# An antibody on a phage head-tail adaptor: what each part of the interface asks for

## The starting antibody and its seat on the target

The target is a phage head-tail adaptor from Sphingomonas; proteins of this family help join a phage's capsid to its tail. The sequence may be one domain of the full protein.

Target sequence: MSRPGELSGRLRERIAILRRDEARDALGGADGGWHPMGDAWAAIEPAGTGAPVAGEAIRARPRWRMTVRAGAGLMPGDRIRWRGAVLRVRQATADPRLPDRILAEAEEEP

The binder is an antibody Fv, a heavy-chain and a light-chain variable domain, numbered sequentially along each chain as shown.

Starting design: VH: QVQLQQPGAEVVKPGASVRLSCKASGYTFTNSYMNWVKQRPGQGLEWIGNIFPYWNAVNHNEKFKSKATLTADTSSSTAYMQLSSLTSDDSAVYYCARTPPGMSYLAYWGQGTTLTVSS VL: DVQMTQSPASLSVSVGETVTITCRASENIGDSLAWYQQKQGKSPQLLVYAASNLAAGVPSRFSGSGSGTQYSLKINSLQSEDFGSYYCQHSLDGKTTFGSGTKLEIK

The predicted pose of the binder on its target:
Amino acid sequence: MSRPGELSGRLRERIAILRRDEARDALGGADGGWHPMGDAWAAIEPAGTGAPVAGEAIRARPRWRMTVRAGAGLMPGDRIRWRGAVLRVRQATADPRLPDRILAEAEEEP
Amino acid sequence: QVQLQQPGAEVVKPGASVRLSCKASGYTFTNSYMNWVKQRPGQGLEWIGNIFPYWNAVNHNEKFKSKATLTADTSSSTAYMQLSSLTSDDSAVYYCARTPPGMSYLAYWGQGTTLTVSS
Amino acid sequence: DVQMTQSPASLSVSVGETVTITCRASENIGDSLAWYQQKQGKSPQLLVYAASNLAAGVPSRFSGSGSGTQYSLKINSLQSEDFGSYYCQHSLDGKTTFGSGTKLEIK
């Protein structure tokens, strides 16, 4: 478990954070697609797989546990580009004991 | 439509503090960064910092960390920047600017507040 | 932190000429780069986002390019309304960095 003050040494993976645009605006590129929020440094670890029940898509998608600085603005529902993979943030939480970071779980998208 | 409303001018004495406001409308306040940018006469843009209200998370340019305090009032959709220990170097136009969801850039700008620090 | 080096600092050109302004990042920033135009006495306005995409209402004589650490804004067939200052910008971990700016003066 990392301690307060050790976060910077763990943030070694570069990610791009993308968020769905709600509506067209002055940017001219808004089409309801995914747009970059910006890059961030992240700590990323395997979180196992949530094996689906028999009879569904039986290939479990890799799940990842991610830590970013709170100022990176990561939210539930974001997409993450990382090392050629596209992940979807399924949940994100702030631990009030460690307010400098956000903990997220993300799942690889098809 | 997105609007960012700033007072046009503020005149203050050296050594004082001032709180600049940026009232936002036309979008969901909590899921966008609100940025603050300084521009001295004839100079370039300096990013001061921003706030992301969903997490109540503030980022600073290190140069301004002790000068500027950033807050937001979600009930009034208003961002604030307090500048302390004012000197003539703080005389500048201060813009607020919104980074929309899904964007990494400052798409919407206020008209700026001209701050004059004068004895 | 990423540092942005912008050149030239100023440039005097005639209407109809082609202008290129460059921005160099201290590290690889991919396509996370934007360009802004600021006319005298006005707020800055977004011109280009994600290195090469024009913002709404921006004339097609503007184009952005680059990747990695080197980026350019090109203005073909310069018009009199194009004078002003131009800035590049990058964001990382929620922090924003502007380039130092290029003042474009029309002869």

Every structure described here is modelled and every verdict on binding is computed; nothing has been measured.

In the starting model, the heavy chain covers two areas of the target. Its CDR1 and CDR2 meet the stretch from Ala70 to Met75: Asn31, Phe52 and Tyr54 pack against Met75, Asn59 hydrogen-bonds to the backbone of Gly71, and Trp55 nestles among Ala92, Thr93, Ala94 and Ile102. Its CDR3 lies near target residues Arg19, Leu27 and Pro36. The light chain takes the other side, with Leu92 and Asp93 against the strand from Asp39 to Trp41, Tyr49 and Ala56 near Leu27 and Ala26, and Glu27 in a salt bridge with Arg14.

## Heavy-chain CDR3, CDR2 and light-chain Tyr49

The first candidate carries one substitution in heavy-chain CDR3, p.Pro100Val. Pro100 makes only slight contact with the target's Met37. The change is predicted to strengthen binding, and Val100 enters the baseline. The new side chain packs against the target's Asp25 and Leu27. Elsewhere, heavy-chain Tyr54 gains contact with Pro76 and the backbone of Ser104 pairs with that of Met37, while Pro101 loses Arg19. A compact, branched side chain probably suits the space beside Leu27.

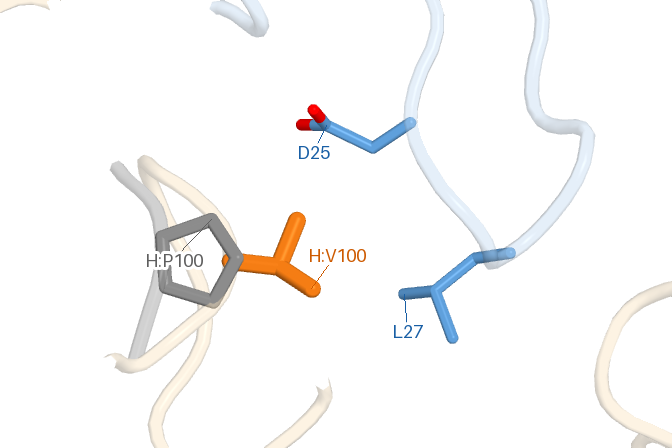
Close-up of heavy-chain p.Pro100Val, with the old side chain in gray, the new one in orange and target residues Asp25 and Leu27 in blue. Throughout, dashed lines are the polar contacts of just the one model drawn; a bond that most other predictions lack is treated as absent in the text.

The next candidate pairs heavy-chain p.Tyr54Met, in CDR2, with light-chain p.Tyr49Phe, in the framework. Tyr54 packs on the target's Met75 and Pro76; Tyr49 packs on Leu27 and hydrogen-bonds to its backbone. Predicted binding falls sharply, and the baseline stands. The model no longer places the complex with confidence, so there are no new contacts to interpret. Phenylalanine lacks the hydroxyl that Tyr49 uses for its hydrogen bond, which may contribute, but the two changes cannot be separated.

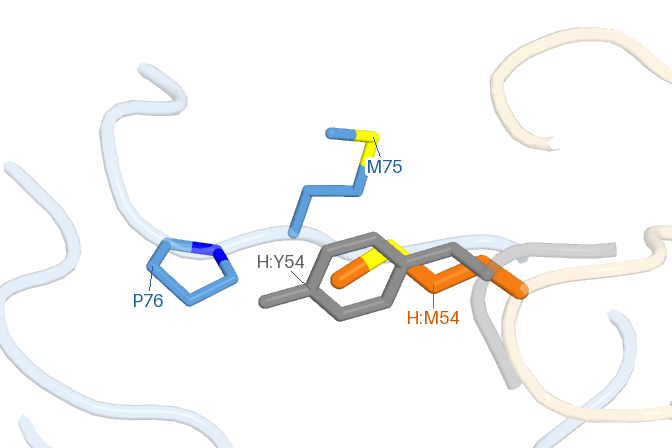
Close-up of heavy-chain p.Tyr54Met with target residues Met75 and Pro76.

Two heavy-chain CDR3 substitutions follow together, p.Gly102Trp and p.Ser104Arg. In the baseline, both residues pair backbone to backbone with the target's Met37. The computed result is essentially level, so neither change is kept. Trp102 packs on His35, while Arg104 reaches Pro36, Met37 and Gly38 and forms a salt bridge with Asp39. Heavy-chain Arg98 also gains a salt bridge with Asp25. Against that, the light chain loses Glu27's salt bridge with Arg14 and Tyr49's contacts with Leu27. Gains on one chain seem to be offset by losses on the other.

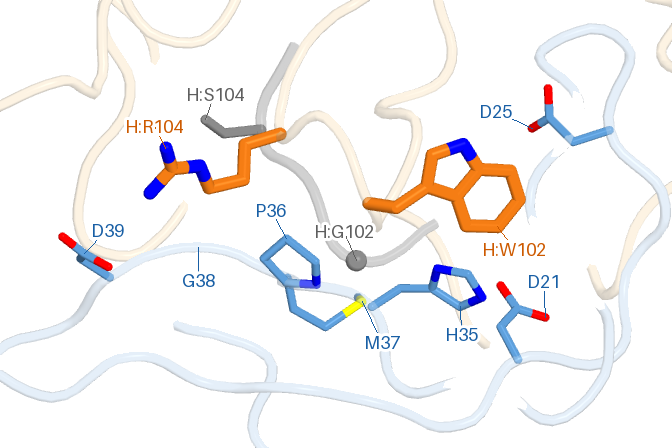
Close-up of heavy-chain p.Gly102Trp and p.Ser104Arg, with the old binder laid onto the new pose and target residues including His35, Met37 and Asp39.

Another candidate joins heavy-chain p.Asn59His, in CDR2, to light-chain p.Tyr49Leu. Asn59 packs on the target's Gly71 and hydrogen-bonds to its backbone, and Tyr49 holds Leu27 as before. This pair is predicted to weaken binding severely, and the baseline is unchanged. Again the model finds no reliable arrangement. Leucine can offer neither an aromatic ring nor a hydrogen bond at position 49, a plausible part of the loss, though His59 may share the blame.

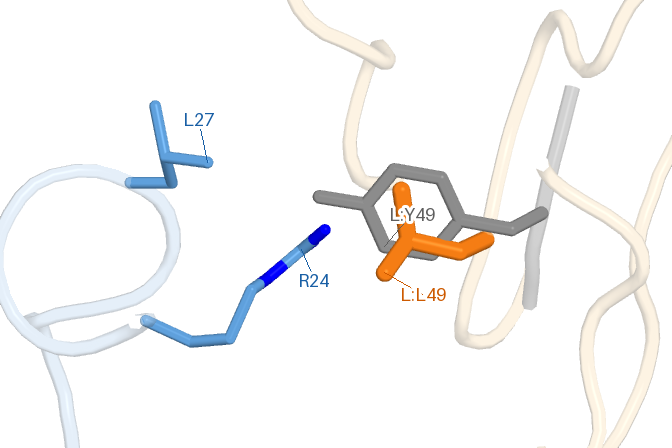
Close-up of light-chain p.Tyr49Leu with target residues Arg24 and Leu27.

## Heavy-chain CDR1 and the light-chain loops

Heavy-chain p.Tyr33Phe, in CDR1, comes with light-chain p.Asn28Pro, in CDR1 of that chain. Tyr33 packs on the target's Met37 and hydrogen-bonds to the backbone of Gly71, Ala72 and Gly73; Asn28 only grazes Arg14. Together they are predicted to improve binding, and both move into the baseline. Phe33 keeps Met37 and now packs on Gly71, Ala72 and Gly73, while Pro28 still only grazes Arg14. Tyr49 loses its hydrogen bond to Leu27 in this model. Phenylalanine may gain by not burying a hydroxyl, but this candidate alone cannot say which substitution matters.

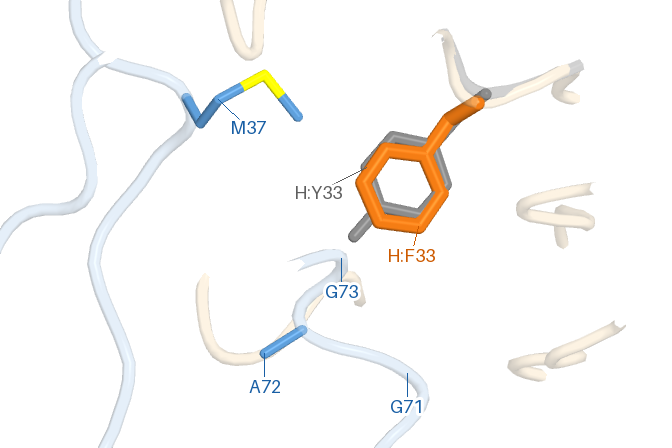
Close-up of heavy-chain p.Tyr33Phe with target residues Met37, Gly71, Ala72 and Gly73.

In light-chain CDR3, p.Leu92Phe and p.Gly94Val are tried together. Leu92 packs on the target's Arg14, Asp39, Ala40 and Trp41, whereas Gly94 makes slight contact with Gly71 and Ala72. The computed loss is large, and the baseline holds. No trustworthy pose emerges, so the contacts cannot explain it. Both new side chains are bulkier, and a lack of room is a reasonable suspicion.

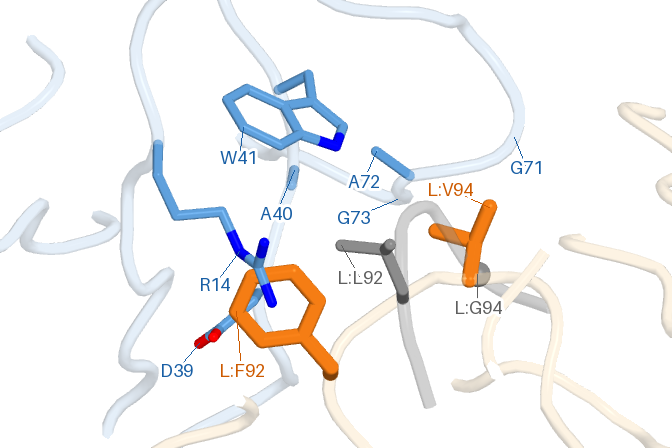
Close-up of light-chain p.Leu92Phe and p.Gly94Val, laid onto the earlier design's pose, with target residues including Arg14, Trp41 and Gly71.

Light-chain CDR2 then receives p.Ala55Ile and p.Ala56Ser. Ala55 has no lasting contact with the target; Ala56 packs on its Ala26. Predicted binding hardly moves, and the alanines stay. Ile55 now packs on Leu27, but Ser56 has little hold on Ala26. One small nonpolar contact has perhaps been traded for another.

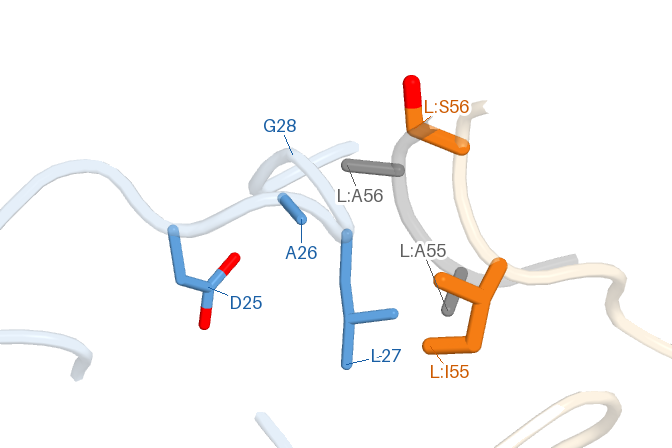
Close-up of light-chain p.Ala55Ile and p.Ala56Ser with target residues Asp25, Ala26, Leu27 and Gly28.

## Heavy-chain CDR3 beside the target's Arg19

Two neighbours in heavy-chain CDR3 change at once, p.Val100Thr and p.Pro101Ala. In the baseline, Val100 packs on the target's Asp25 and Pro101 on Glu22. The pair is predicted to strengthen binding, and the baseline takes on Thr100 and Ala101. Thr100 packs on Leu27, Ala101 on Arg19, and heavy-chain Tyr108 gains contact with Ala26. Threonine is close to valine in size, so it may fill the same space while tolerating polar surroundings. How the benefit divides between the two is unknown.

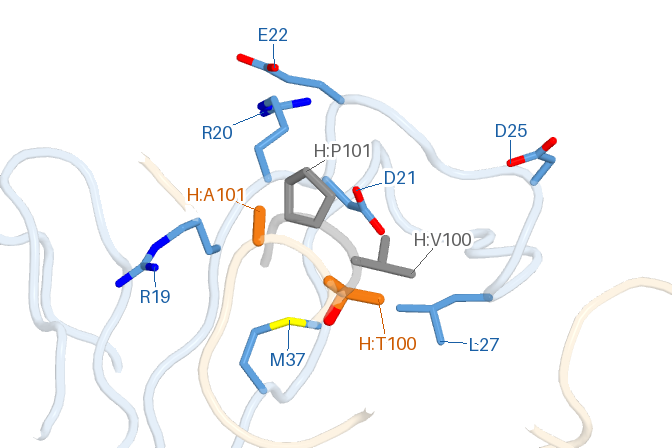
Close-up of heavy-chain p.Val100Thr and p.Pro101Ala with target residues including Arg19, Glu22, Asp25 and Leu27.

Next door, p.Gly102Arg is made alone. Gly102 lightly touches the target's Arg19 and Met37. The substitution is predicted to weaken binding, and glycine remains. Arg102 does find partners, packing on Leu27 and His35 and hydrogen-bonding to the backbone of Leu27, but the backbone hydrogen bond from heavy-chain Thr28 to Glu22 disappears. A likely cost is placing another positive charge in the neighbourhood of Arg19.

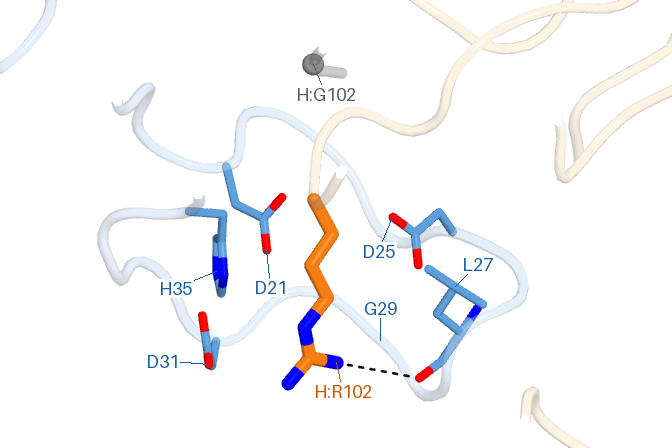
Close-up of heavy-chain p.Gly102Arg, with the old binder laid onto the new pose and target residues including Asp21, Leu27 and His35.

## Heavy-chain CDR1 and the edge of light-chain CDR2

A single substitution, p.Phe33Tyr, restores the original residue in heavy-chain CDR1. Phe33 packs on the target's Gly71, Ala72 and Gly73. Binding is predicted to weaken, so phenylalanine stays. Tyr33 recovers hydrogen bonds to the backbone of all three residues but loses the packing. This isolates the position: in this setting phenylalanine is favored, perhaps because the hydroxyl costs more to bury than its hydrogen bonds return.

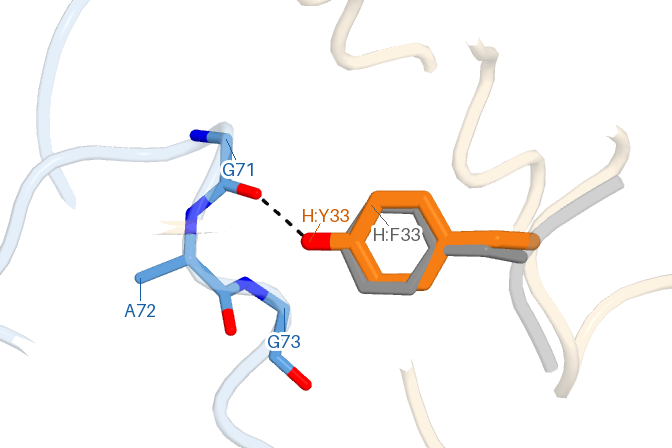
Close-up of heavy-chain p.Phe33Tyr with target residues Gly71, Ala72 and Gly73.

In light-chain CDR2, p.Leu54Ile swaps one nonpolar side chain for another. Leu54 is only marginally in touch with the target's Leu27. The prediction is practically unchanged, and leucine is retained. Ile54 has no lasting contact of its own, which fits a residue at the margin. Thr28's hydrogen bond to Glu22 is lost here too, without a clear penalty.

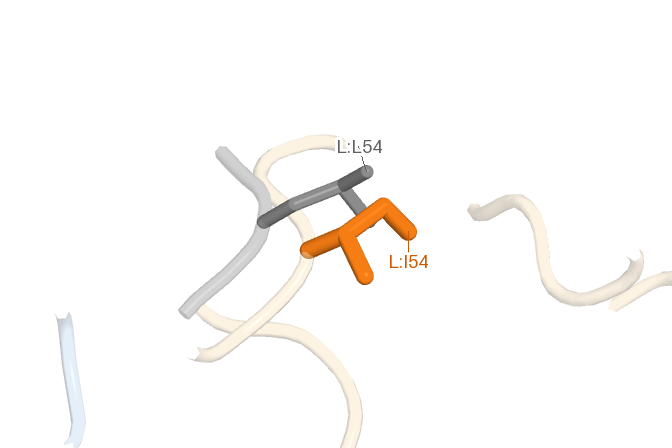
Close-up of light-chain p.Leu54Ile, where no target residue is close enough to be drawn.

## Heavy-chain CDR3 and its partners

Farther along heavy-chain CDR3, p.Ala107Trp introduces a large aromatic ring. Ala107 has slight contact with the target's Ala26. The computed outcome is a near tie, and alanine remains. Trp107 packs on Ala26, but so small a partner probably offers a big ring little to grip.

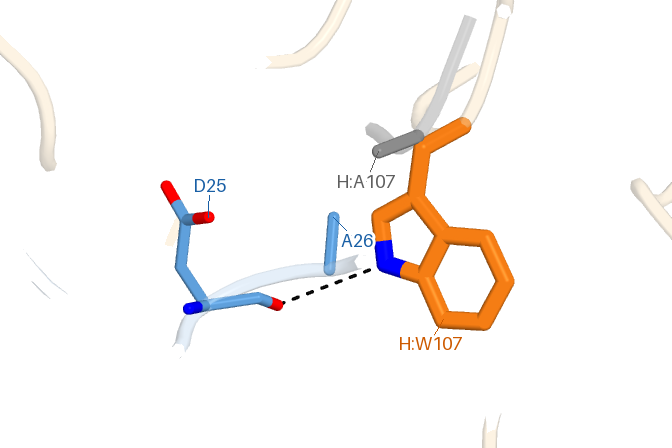
Close-up of heavy-chain p.Ala107Trp with target residues Asp25 and Ala26.

Heavy-chain p.Gly102Arg returns, now with light-chain p.Ser91Asp in CDR3. Gly102 lightly touches the target's Arg19 and Met37, and Ser91 has no lasting contact. The combination is predicted to bind less well than the baseline, which stands. Arg102 packs on Asp21 and His35, with its backbone hydrogen-bonded to His35; Asp91 just reaches Met37, Gly38 and Asp39. Tyr108 and Tyr49 lose their packing on Ala26 and Leu27. Arg102 alone also lowers the prediction, so Asp91 evidently does not rescue it.

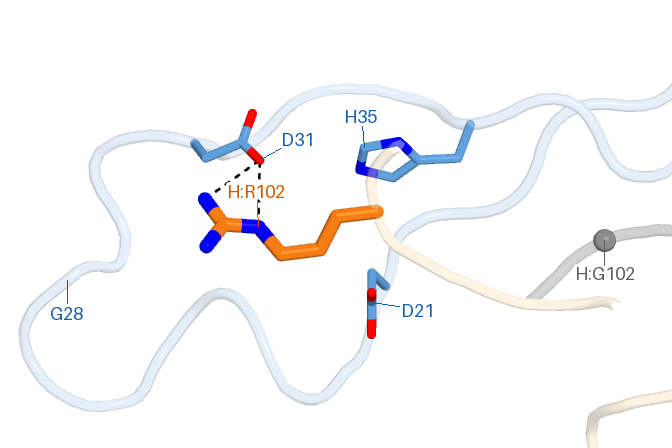
Close-up of heavy-chain p.Gly102Arg, with the old binder laid onto the new pose and target residues Asp21, Gly28, Asp31 and His35.

The same arginine then joins p.Phe33Tyr, also in the heavy chain. Phe33 packs on the target's Gly71, Ala72 and Gly73, and Gly102 sits lightly by Arg19 and Met37. Predicted binding drops steeply, and neither change is adopted. Tyr33 hydrogen-bonds to the backbone of the same three residues, Arg102 packs on Arg24, and the whole pose shifts. Two positively charged side chains in contact are a plausible source of strain, added to the cost already seen for Tyr33.

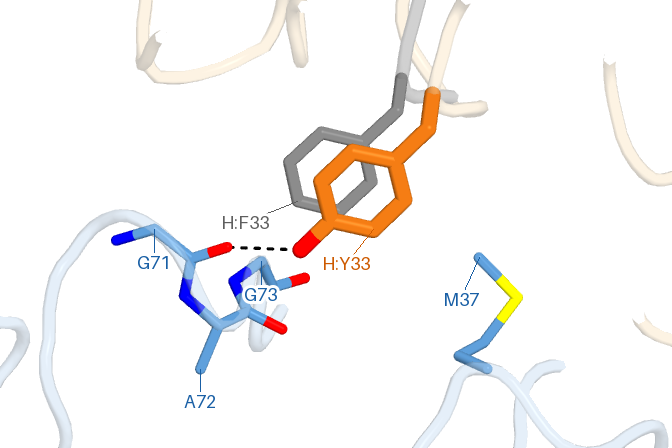
Close-up of heavy-chain p.Phe33Tyr with target residues Met37, Gly71, Ala72 and Gly73.

## Heavy-chain CDR1 and CDR2 on the Ala70–Met75 stretch

This candidate combines p.Asn31Leu, in heavy-chain CDR1, with p.Ala57Tyr, in CDR2. Asn31 packs on the target's Met75 and its backbone hydrogen-bonds to Arg19; Ala57 packs on Ala70. The prediction is much worse, and the baseline is kept. Leu31 retains Met75 but not the hydrogen bond, and Tyr57 packs on Ala70 and Gly71. Phe33 loses Gly71, and light-chain Asp93 loses Ala40. Tyrosine may be too large for this spot, but the contacts do not show which substitution does the harm.

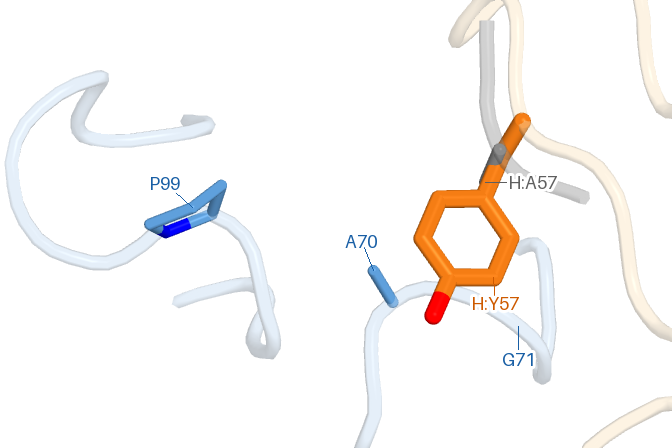
Close-up of heavy-chain p.Ala57Tyr with target residues Ala70, Gly71 and Pro99.

In heavy-chain CDR2, p.Phe52Glu puts a negative charge in place of an aromatic ring. Phe52 packs on the target's Gly73 and Met75. The substitution is predicted to weaken binding greatly, and phenylalanine stays. Glu52 keeps Gly73 but loses Met75, and Asn31, Phe33 and Ala57 each lose a packing contact nearby. A charged side chain is a poor match for nonpolar Met75.

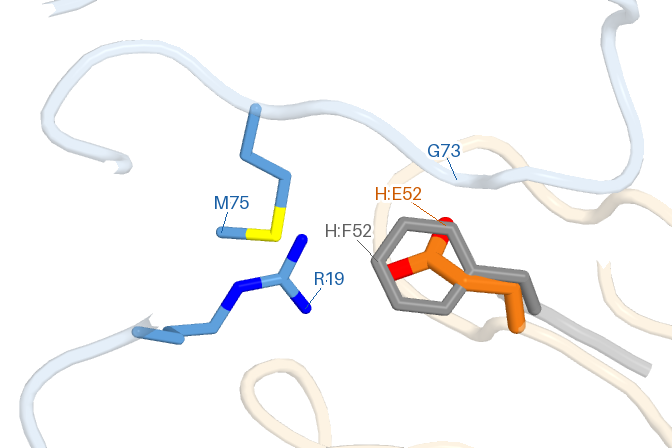
Close-up of heavy-chain p.Phe52Glu with target residues Arg19, Gly73 and Met75.

The overall best is therefore the baseline with heavy-chain Phe33, Thr100 and Ala101 and light-chain Pro28. It is predicted to bind far better than the starting design, though its modelled interface earns only moderate confidence.

Best design: VH: QVQLQQPGAEVVKPGASVRLSCKASGYTFTNSFMNWVKQRPGQGLEWIGNIFPYWNAVNHNEKFKSKATLTADTSSSTAYMQLSSLTSDDSAVYYCARTTAGMSYLAYWGQGTTLTVSS VL: DVQMTQSPASLSVSVGETVTITCRASEPIGDSLAWYQQKQGKSPQLLVYAASNLAAGVPSRFSGSGSGTQYSLKINSLQSEDFGSYYCQHSLDGKTTFGSGTKLEIK

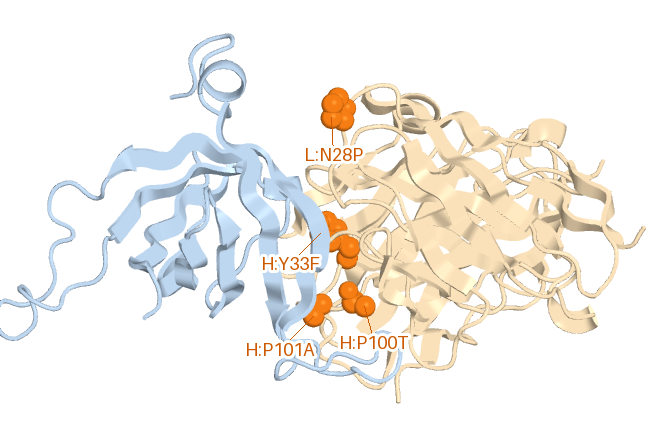
The whole final complex, with the target in pale blue, the binder in pale orange and the side chains that differ from the start as orange spheres.

## What this target wants from a binder

The predictions favor an aromatic, uncharged surface against the target's Gly71 to Met75. Heavy-chain position 33 prefers phenylalanine to tyrosine, and position 52 needs its phenylalanine rather than glutamate. Tyr54, Asn59 and Ala57 are best left alone, although each was changed only alongside another residue.

In heavy-chain CDR3, position 100 favors a compact, branched side chain near Leu27. Valine improves on proline, and threonine does better still in company with Ala101. Position 102 should avoid arginine, which lowers the prediction every time it appears; tryptophan there, paired with Arg104, makes no real difference.

On the light chain, Tyr49 and Leu92 are worth keeping. Both candidates that replace Tyr49 fail badly in the model, as does the one that enlarges Leu92 and Gly94, but none of these effects is isolated. Positions 54, 55 and 56 tolerate small changes without reward. The broader lesson is that new contacts alone do not ensure a better prediction: size and charge must also suit the surface they meet.